# Mutating a nanobody against a tetratricopeptide repeat protein

The target was a tetratricopeptide repeat protein from Cyanophyceae, possibly a single domain of it. Its site was a largely helical surface, with aromatic side chains set among acidic and polar ones. Every structure and outcome here was predicted by computer, and none was tested at the bench.

Target: MKGKVLTGLGELSQLQNDYETAFSYHTQAIAILEKLGAKCDLAEAYYQLGLTYQETGELAQSQDDFNRAIKLWEQINAPKQMARVRESIKK

Starting nanobody: QVQLQESGGGLVQAGGSLRLSCAASGSSRPIKRMGWYRQAPGKQRELVAHSYADGGPRYADSVKGRFTISRDNAKNTVYLQMNSLKPEDTAVYYCNAALQEKGRNPIHYWGQGTQVTVSS

Structure prediction before any mutation:
């Protein structure tokens, strides 16, 4: 049982335009991953939540979560993932 | 239409506690996304906490460990327990509800706000 699975379910819900379900899965994932200290998976969950907010037009919340993802990936020296977030911000 | 009524604000000394309540009315459906924002004089409105009915809570970094969001789904009410209050927490606190239909942008509803003042 992993927060990573919940992030995947949120991504699937987002593809189906079921944003309330996506929010539920992503926030559940974040709660679990924070307790575990799993920085890489936590950054991914924040990034996906940022994408969900971007899709709903809630751009301030989107930017907050993208920044949290960048900060976490910076802490573990993951420049490829940081670049991925920055590309999503430009959209 | 959805109406949000905040209560529980006031004046408190630093280190003290307050509990905010926000009751939602006028929705034919359960409201799944409710939360709290705040705005201090001269600053932009910022997220404090969100509650997702079927998900985990979220908090601004500045309030983690001190504030707890909770809800009573039967009453369509969300609460914010604010402990270890600091003068920096002084602001008008606004309740927010976001109503989302599949494939549509959300509609946001806001309360009138409740003042929280923390004296040093």

Numbering runs sequentially along each chain, without an antibody scheme. All mutations were in the binder, and each mutant was built on and compared with the running best, initially the starting nanobody.

## Q100R, P106Q and H108K

The complex bearing Q100R, P106Q and H108K was predicted to be far looser than the starting one. These CDR3 positions had rested against target Y19, E20, T56 and E58. Extra positive charge might seem suited to that acidic edge, but no reliable binding arrangement emerged.

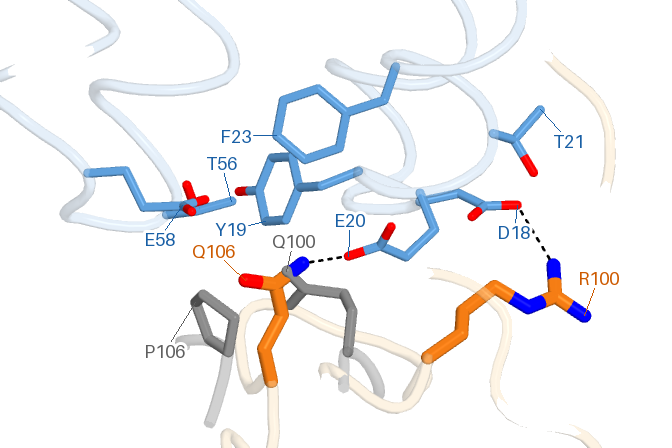
Q100R and P106Q near target Y19, E20, T56 and E58, with old side chains gray, new ones orange and target residues blue. Only one of the repeated predictions is pictured each time, with dashes for its possible hydrogen bonds; a bond that most other predictions lack is treated as absent in the text.

## G55S, R58P and Y59L

With G55S, R58P and Y59L in CDR2, the binder was expected to bind much less avidly, and its position became uncertain. Binder R58 had lain against target T27 and L49 and formed a salt bridge with target D65. Proline offers neither that reach nor that charge, a plausible cause.

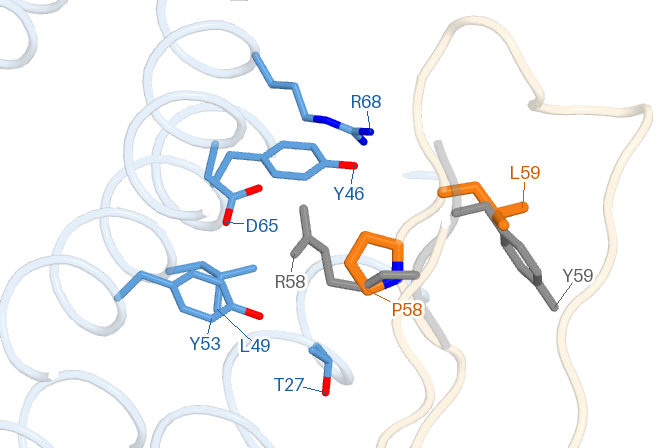
R58P and Y59L near target T27, L49, D65 and R68.

## Y52F and G55A

With Y52F and G55A, computed binding came out stronger, and this became the running best. Binder F52 gave up the hydrogen bond to target Y53 but kept its ring against target F23 and T27. The new methyl of binder A55 settled against target S24 and T27, while binder R33 gained a salt bridge to target E20. The hydroxyl appeared dispensable, though neither mutation could claim the gain alone.

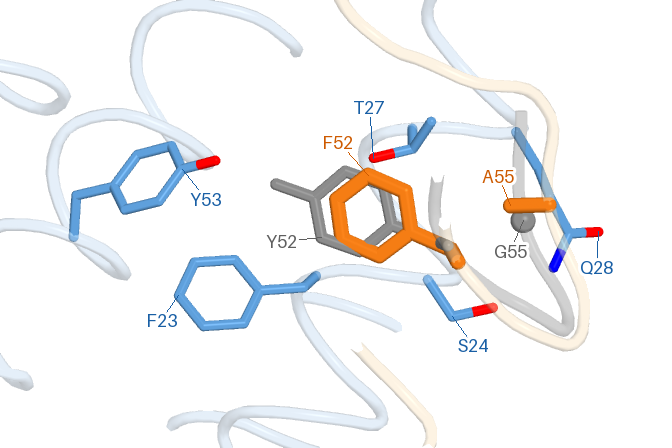
Y52F and G55A beside target F23, S24, T27 and Y53.

## D54G and H108K

With D54G and H108K in place, predicted binding was weaker. Binder D54 had hydrogen-bonded to target S24 and Q28, whereas glycine only grazed them. Binder K108 moved against target E58 without forming a salt bridge, perhaps too little compensation.

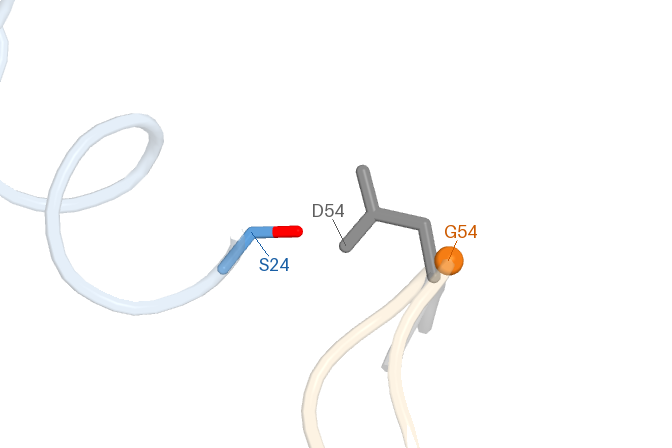
D54G beside target S24.

## A55G and P57T

The A55G and P57T mutant was expected to bind less tightly. Binder position 55 lost its packing against target S24 and T27, and the new threonine only brushed target T27. In this setting, CDR2 may have fitted the helix less snugly.

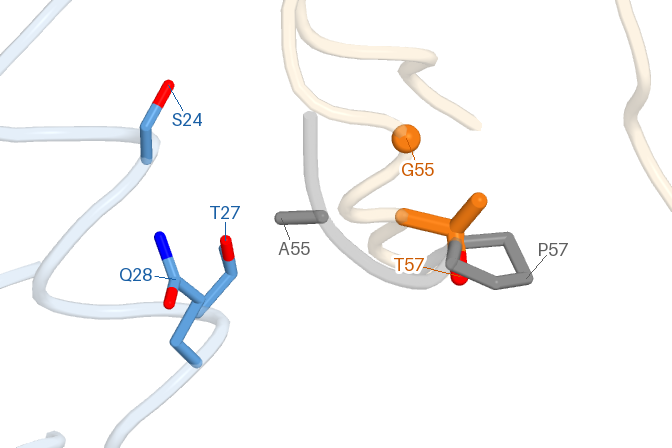
A55G and P57T near target S24, T27 and Q28.

## A98L, G103A and P106Y

The complex bearing A98L, G103A and P106Y was likewise modelled as looser. Binder L98 reached target F23, and binder Y106 hydrogen-bonded to the target backbone at E55, T56 and G57. However, binder R33 lost its salt bridge to target E20. The added CDR3 bulk may have rearranged the interface without improving it.

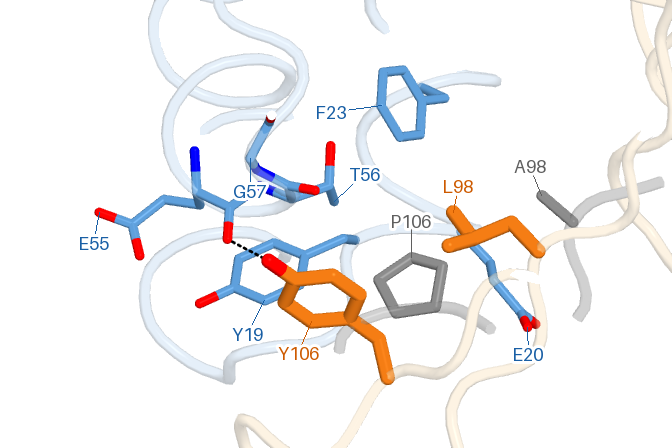
P106Y and A98L near target Y19, F23, E55, T56 and G57.

## F52E and Y59H

With F52E and Y59H, the binder was predicted to bind far less avidly, with no dependable placement. Binder Y59 had scarcely touched target R68, so suspicion fell on replacing the ring that covered target F23 and T27 with a charge, which is costly to bury.

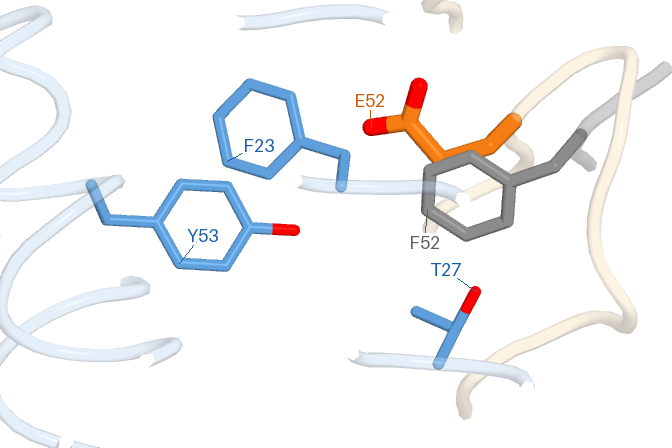
F52E beside target F23, T27 and Y53.

## D54G, A55G and P106Q

With D54G, A55G and P106Q, computed binding came out stronger, and all three were carried forward. Binder positions 54 to 56 were now all glycine, making backbone hydrogen bonds to target S24, T27 and Q28. Binder Q106 lay against target T56, as proline had. Each mutation had appeared in a losing mutant, so context mattered. Perhaps the glycines together let the loop follow the helix.

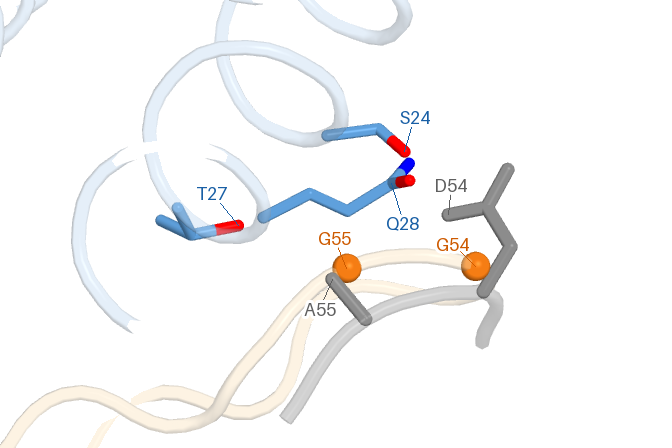
A55G and D54G beside target S24, T27 and Q28.

## F52L, G54R and G55R

With F52L, G54R and G55R in place, predicted binding was much weaker, and no convincing complex formed. The ring against target F23 was gone, and two long side chains probably crowded a loop that had run close to target S24 and Q28.

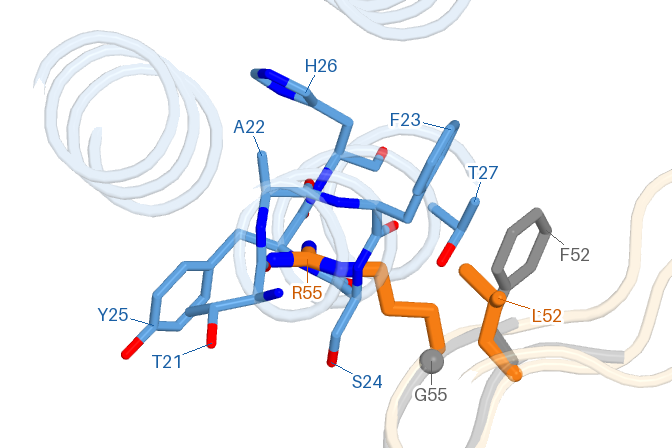
G55R and F52L, laid onto the earlier design's pose, near target F23, S24 and T27.

## K32R, A98V and R104G

The K32R, A98V and R104G mutant was expected to bind about as well as the running best, and was not kept. In CDR1, binder R32 added a salt bridge to target D18 and a hydrogen bond to target T21. Binder position 104 lost its bonds to target Y19 and E55, so gains and losses may have cancelled.

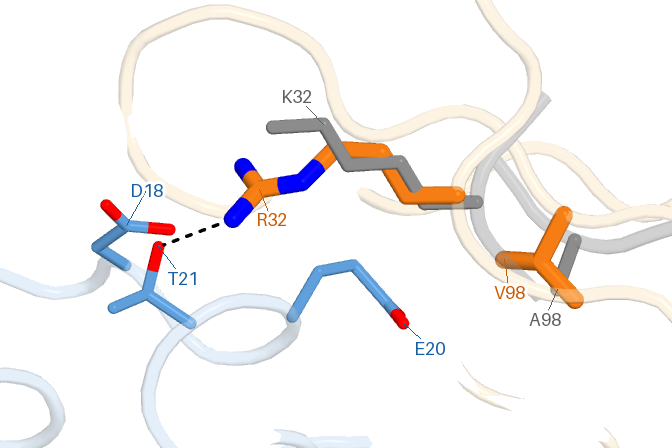
K32R and A98V near target D18, E20 and T21.

## A53S and Q100R

The complex bearing A53S and Q100R was predicted to be far looser. Binder position 53 only skimmed target S24 either way. Binder Q100 had nestled against target Y19 and E20, making several hydrogen bonds, but arginine kept only the one to the backbone of target N17. Fit seemed more important here than charge.

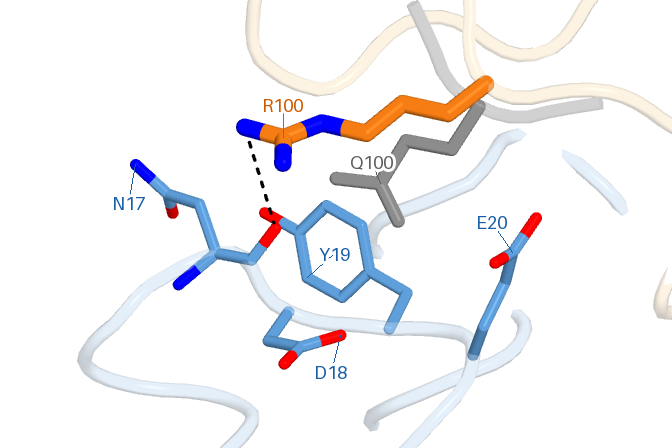
Q100R beside target N17, D18, Y19 and E20.

## K32R, G55L and G56P

With K32R, G55L and G56P, the binder was expected to bind much less avidly, and could not be placed reliably. K32R had just been tolerated, which pointed to CDR2. Leucine added bulk beside the helix, and proline stiffened a position whose backbone had bonded to target T27.

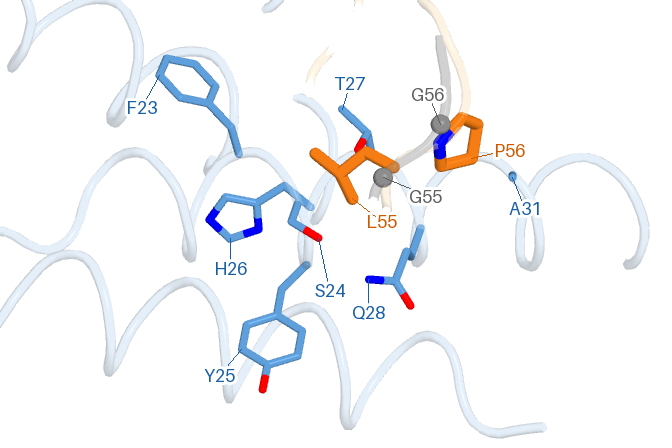
G55L and G56P, laid onto the earlier design's pose, near target S24, T27 and Q28.

## H50W and G56L

With H50W and G56L, computed binding came out far weaker. Binder L56 kept the backbone bond to target T27, but binder W50 lost histidine's hydrogen bond and packing with target Y53. The larger ring probably fitted poorly.

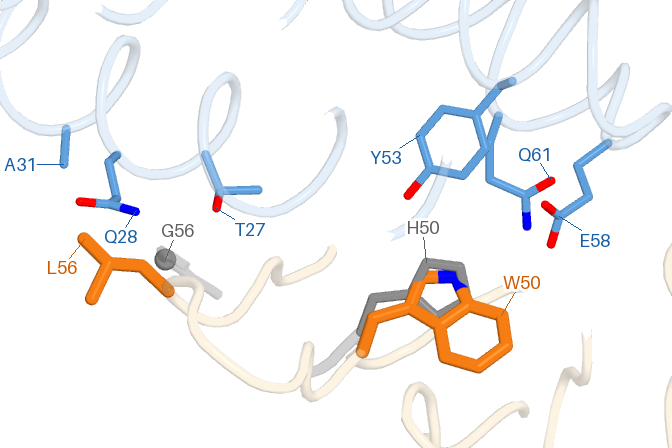
H50W and G56L near target T27, Y53, E58 and Q61.

## P57T, A98V and H108K

With P57T, A98V and H108K in place, predicted binding was stronger, making this the running best. The new side chains only grazed target T27, E20 and E58, respectively, so their own contacts explained little. The gain may have been indirect: binder R33 recovered its salt bridge to target E20, and binder F52 reached target S24.

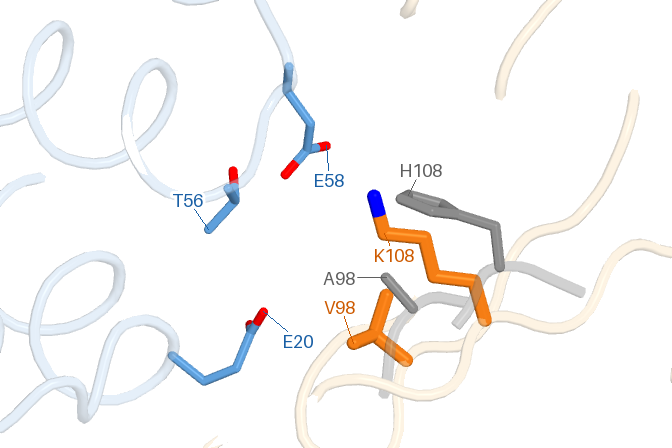
H108K and A98V near target E20, T56 and E58.

## K32P, T57F and R104S

The K32P, T57F and R104S mutant was expected to bind less tightly. Binder P32 still touched target E20, binder F57 found little to grip, and binder position 104 shifted from target N17 to Y19. Removing two positive charges near an acidic surface may have hurt, as may the lost packing between binder H50 and target Y53.

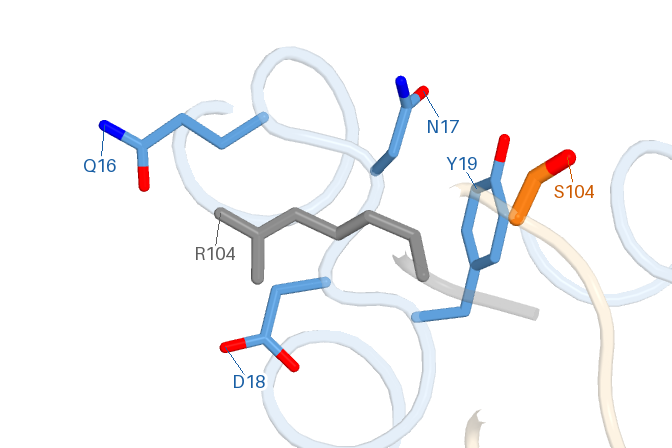
R104S near target N17, D18 and Y19.

## R33H and H50F

The complex bearing R33H and H50F was modelled as far looser, with no trustworthy geometry. Binder R33 had bridged target E20 and E58, a task for which histidine is short and mostly uncharged. Phenylalanine, in turn, could not hydrogen-bond to target Y53. Either loss could have been responsible.

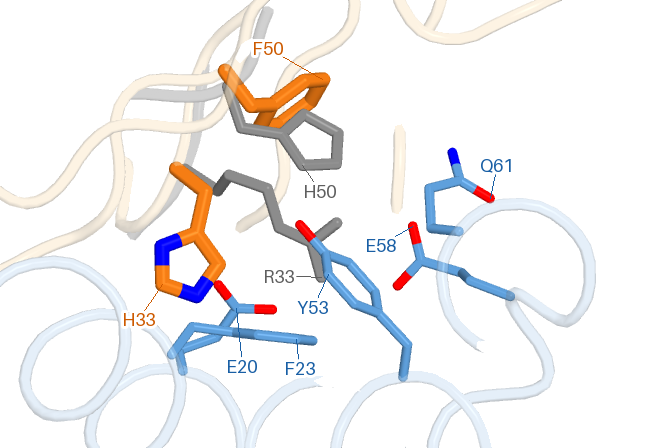
R33H and H50F, laid onto the earlier design's pose, near target E20, F23, Y53 and E58.

## V98G, K102S and R104G

With V98G, K102S and R104G, the binder was predicted to bind far less avidly. Binder position 104 left target N17, and binder Q106 lost a hydrogen bond to target E20. Those losses seemed modest for such a drop, so a floppier, less positive CDR3 may have contributed.

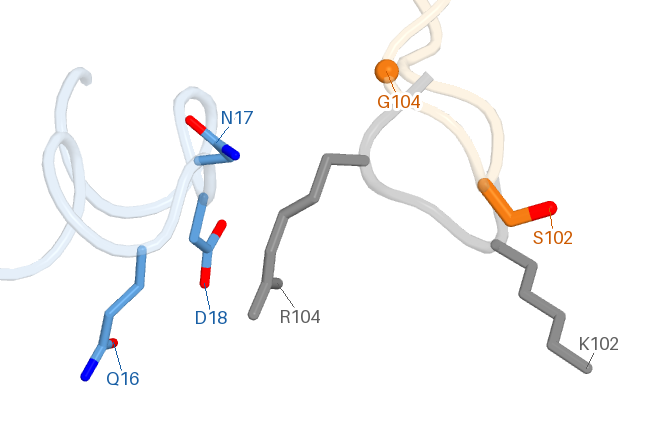
R104G and K102S near target Q16, N17 and D18.

## F52A, R58M and V98W

With F52A, R58M and V98W, computed binding came out much weaker, and no credible docking remained. Alanine could not cover target F23 and T27, methionine could not form the salt bridge with target D65, and tryptophan may have been too large beside target E20.

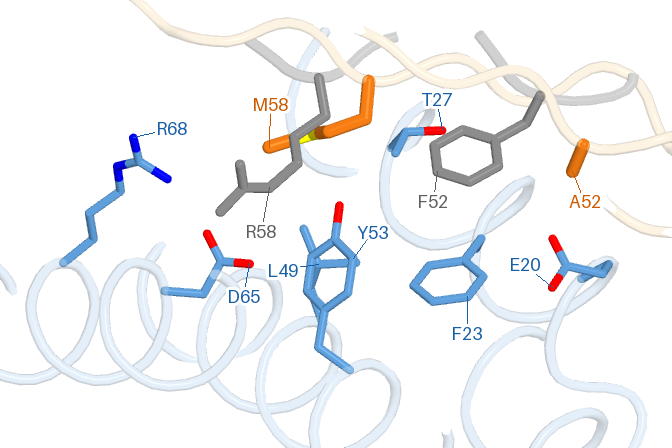
R58M and F52A near target F23, T27, Y53 and D65.

## What the predictions favored

The best design overall carried Y52F, D54G, P57T, A98V, P106Q and H108K. It was predicted to bind far better than the start, with moderate confidence in its interface.

Final nanobody: QVQLQESGGGLVQAGGSLRLSCAASGSSRPIKRMGWYRQAPGKQRELVAHSFAGGGTRYADSVKGRFTISRDNAKNTVYLQMNSLKPEDTAVYYCNAVLQEKGRNQIKYWGQGTQVTVSS

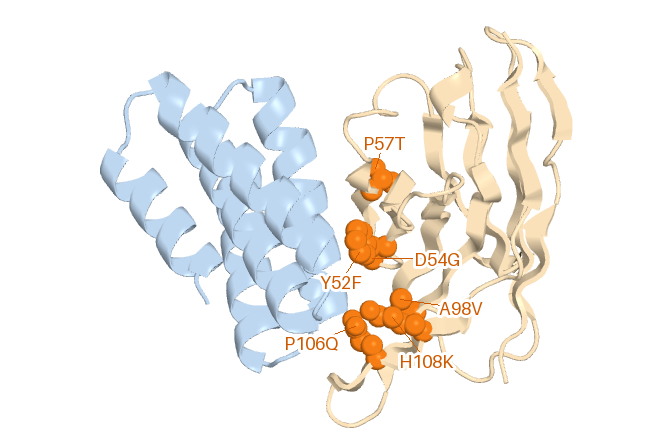
The final complex, with the target pale blue, the binder pale orange and side chains that differ from the start as orange spheres.

Because mutations came in groups, preferences at single positions remained inferences. The predictions favored an aromatic ring at binder position 52 against target F23 and T27, and histidine at binder position 50 to bond with target Y53. They favored a compact loop at binder positions 54 to 56, with its backbone close to target S24 and Q28.

Around that center, they favored paired charges: binder R33 with target E20 and E58, binder R58 with target D65, and binder framework residues D61 and K64 with target R68 and E34, respectively. In CDR3, they favored glutamine at 100 and 106, modest bulk at 98 and some retained positive charge. The changes to avoid, on these predictions, were removing the ring at 52, replacing H50, R33 or R58, crowding the glycine loop, and putting arginine at 100.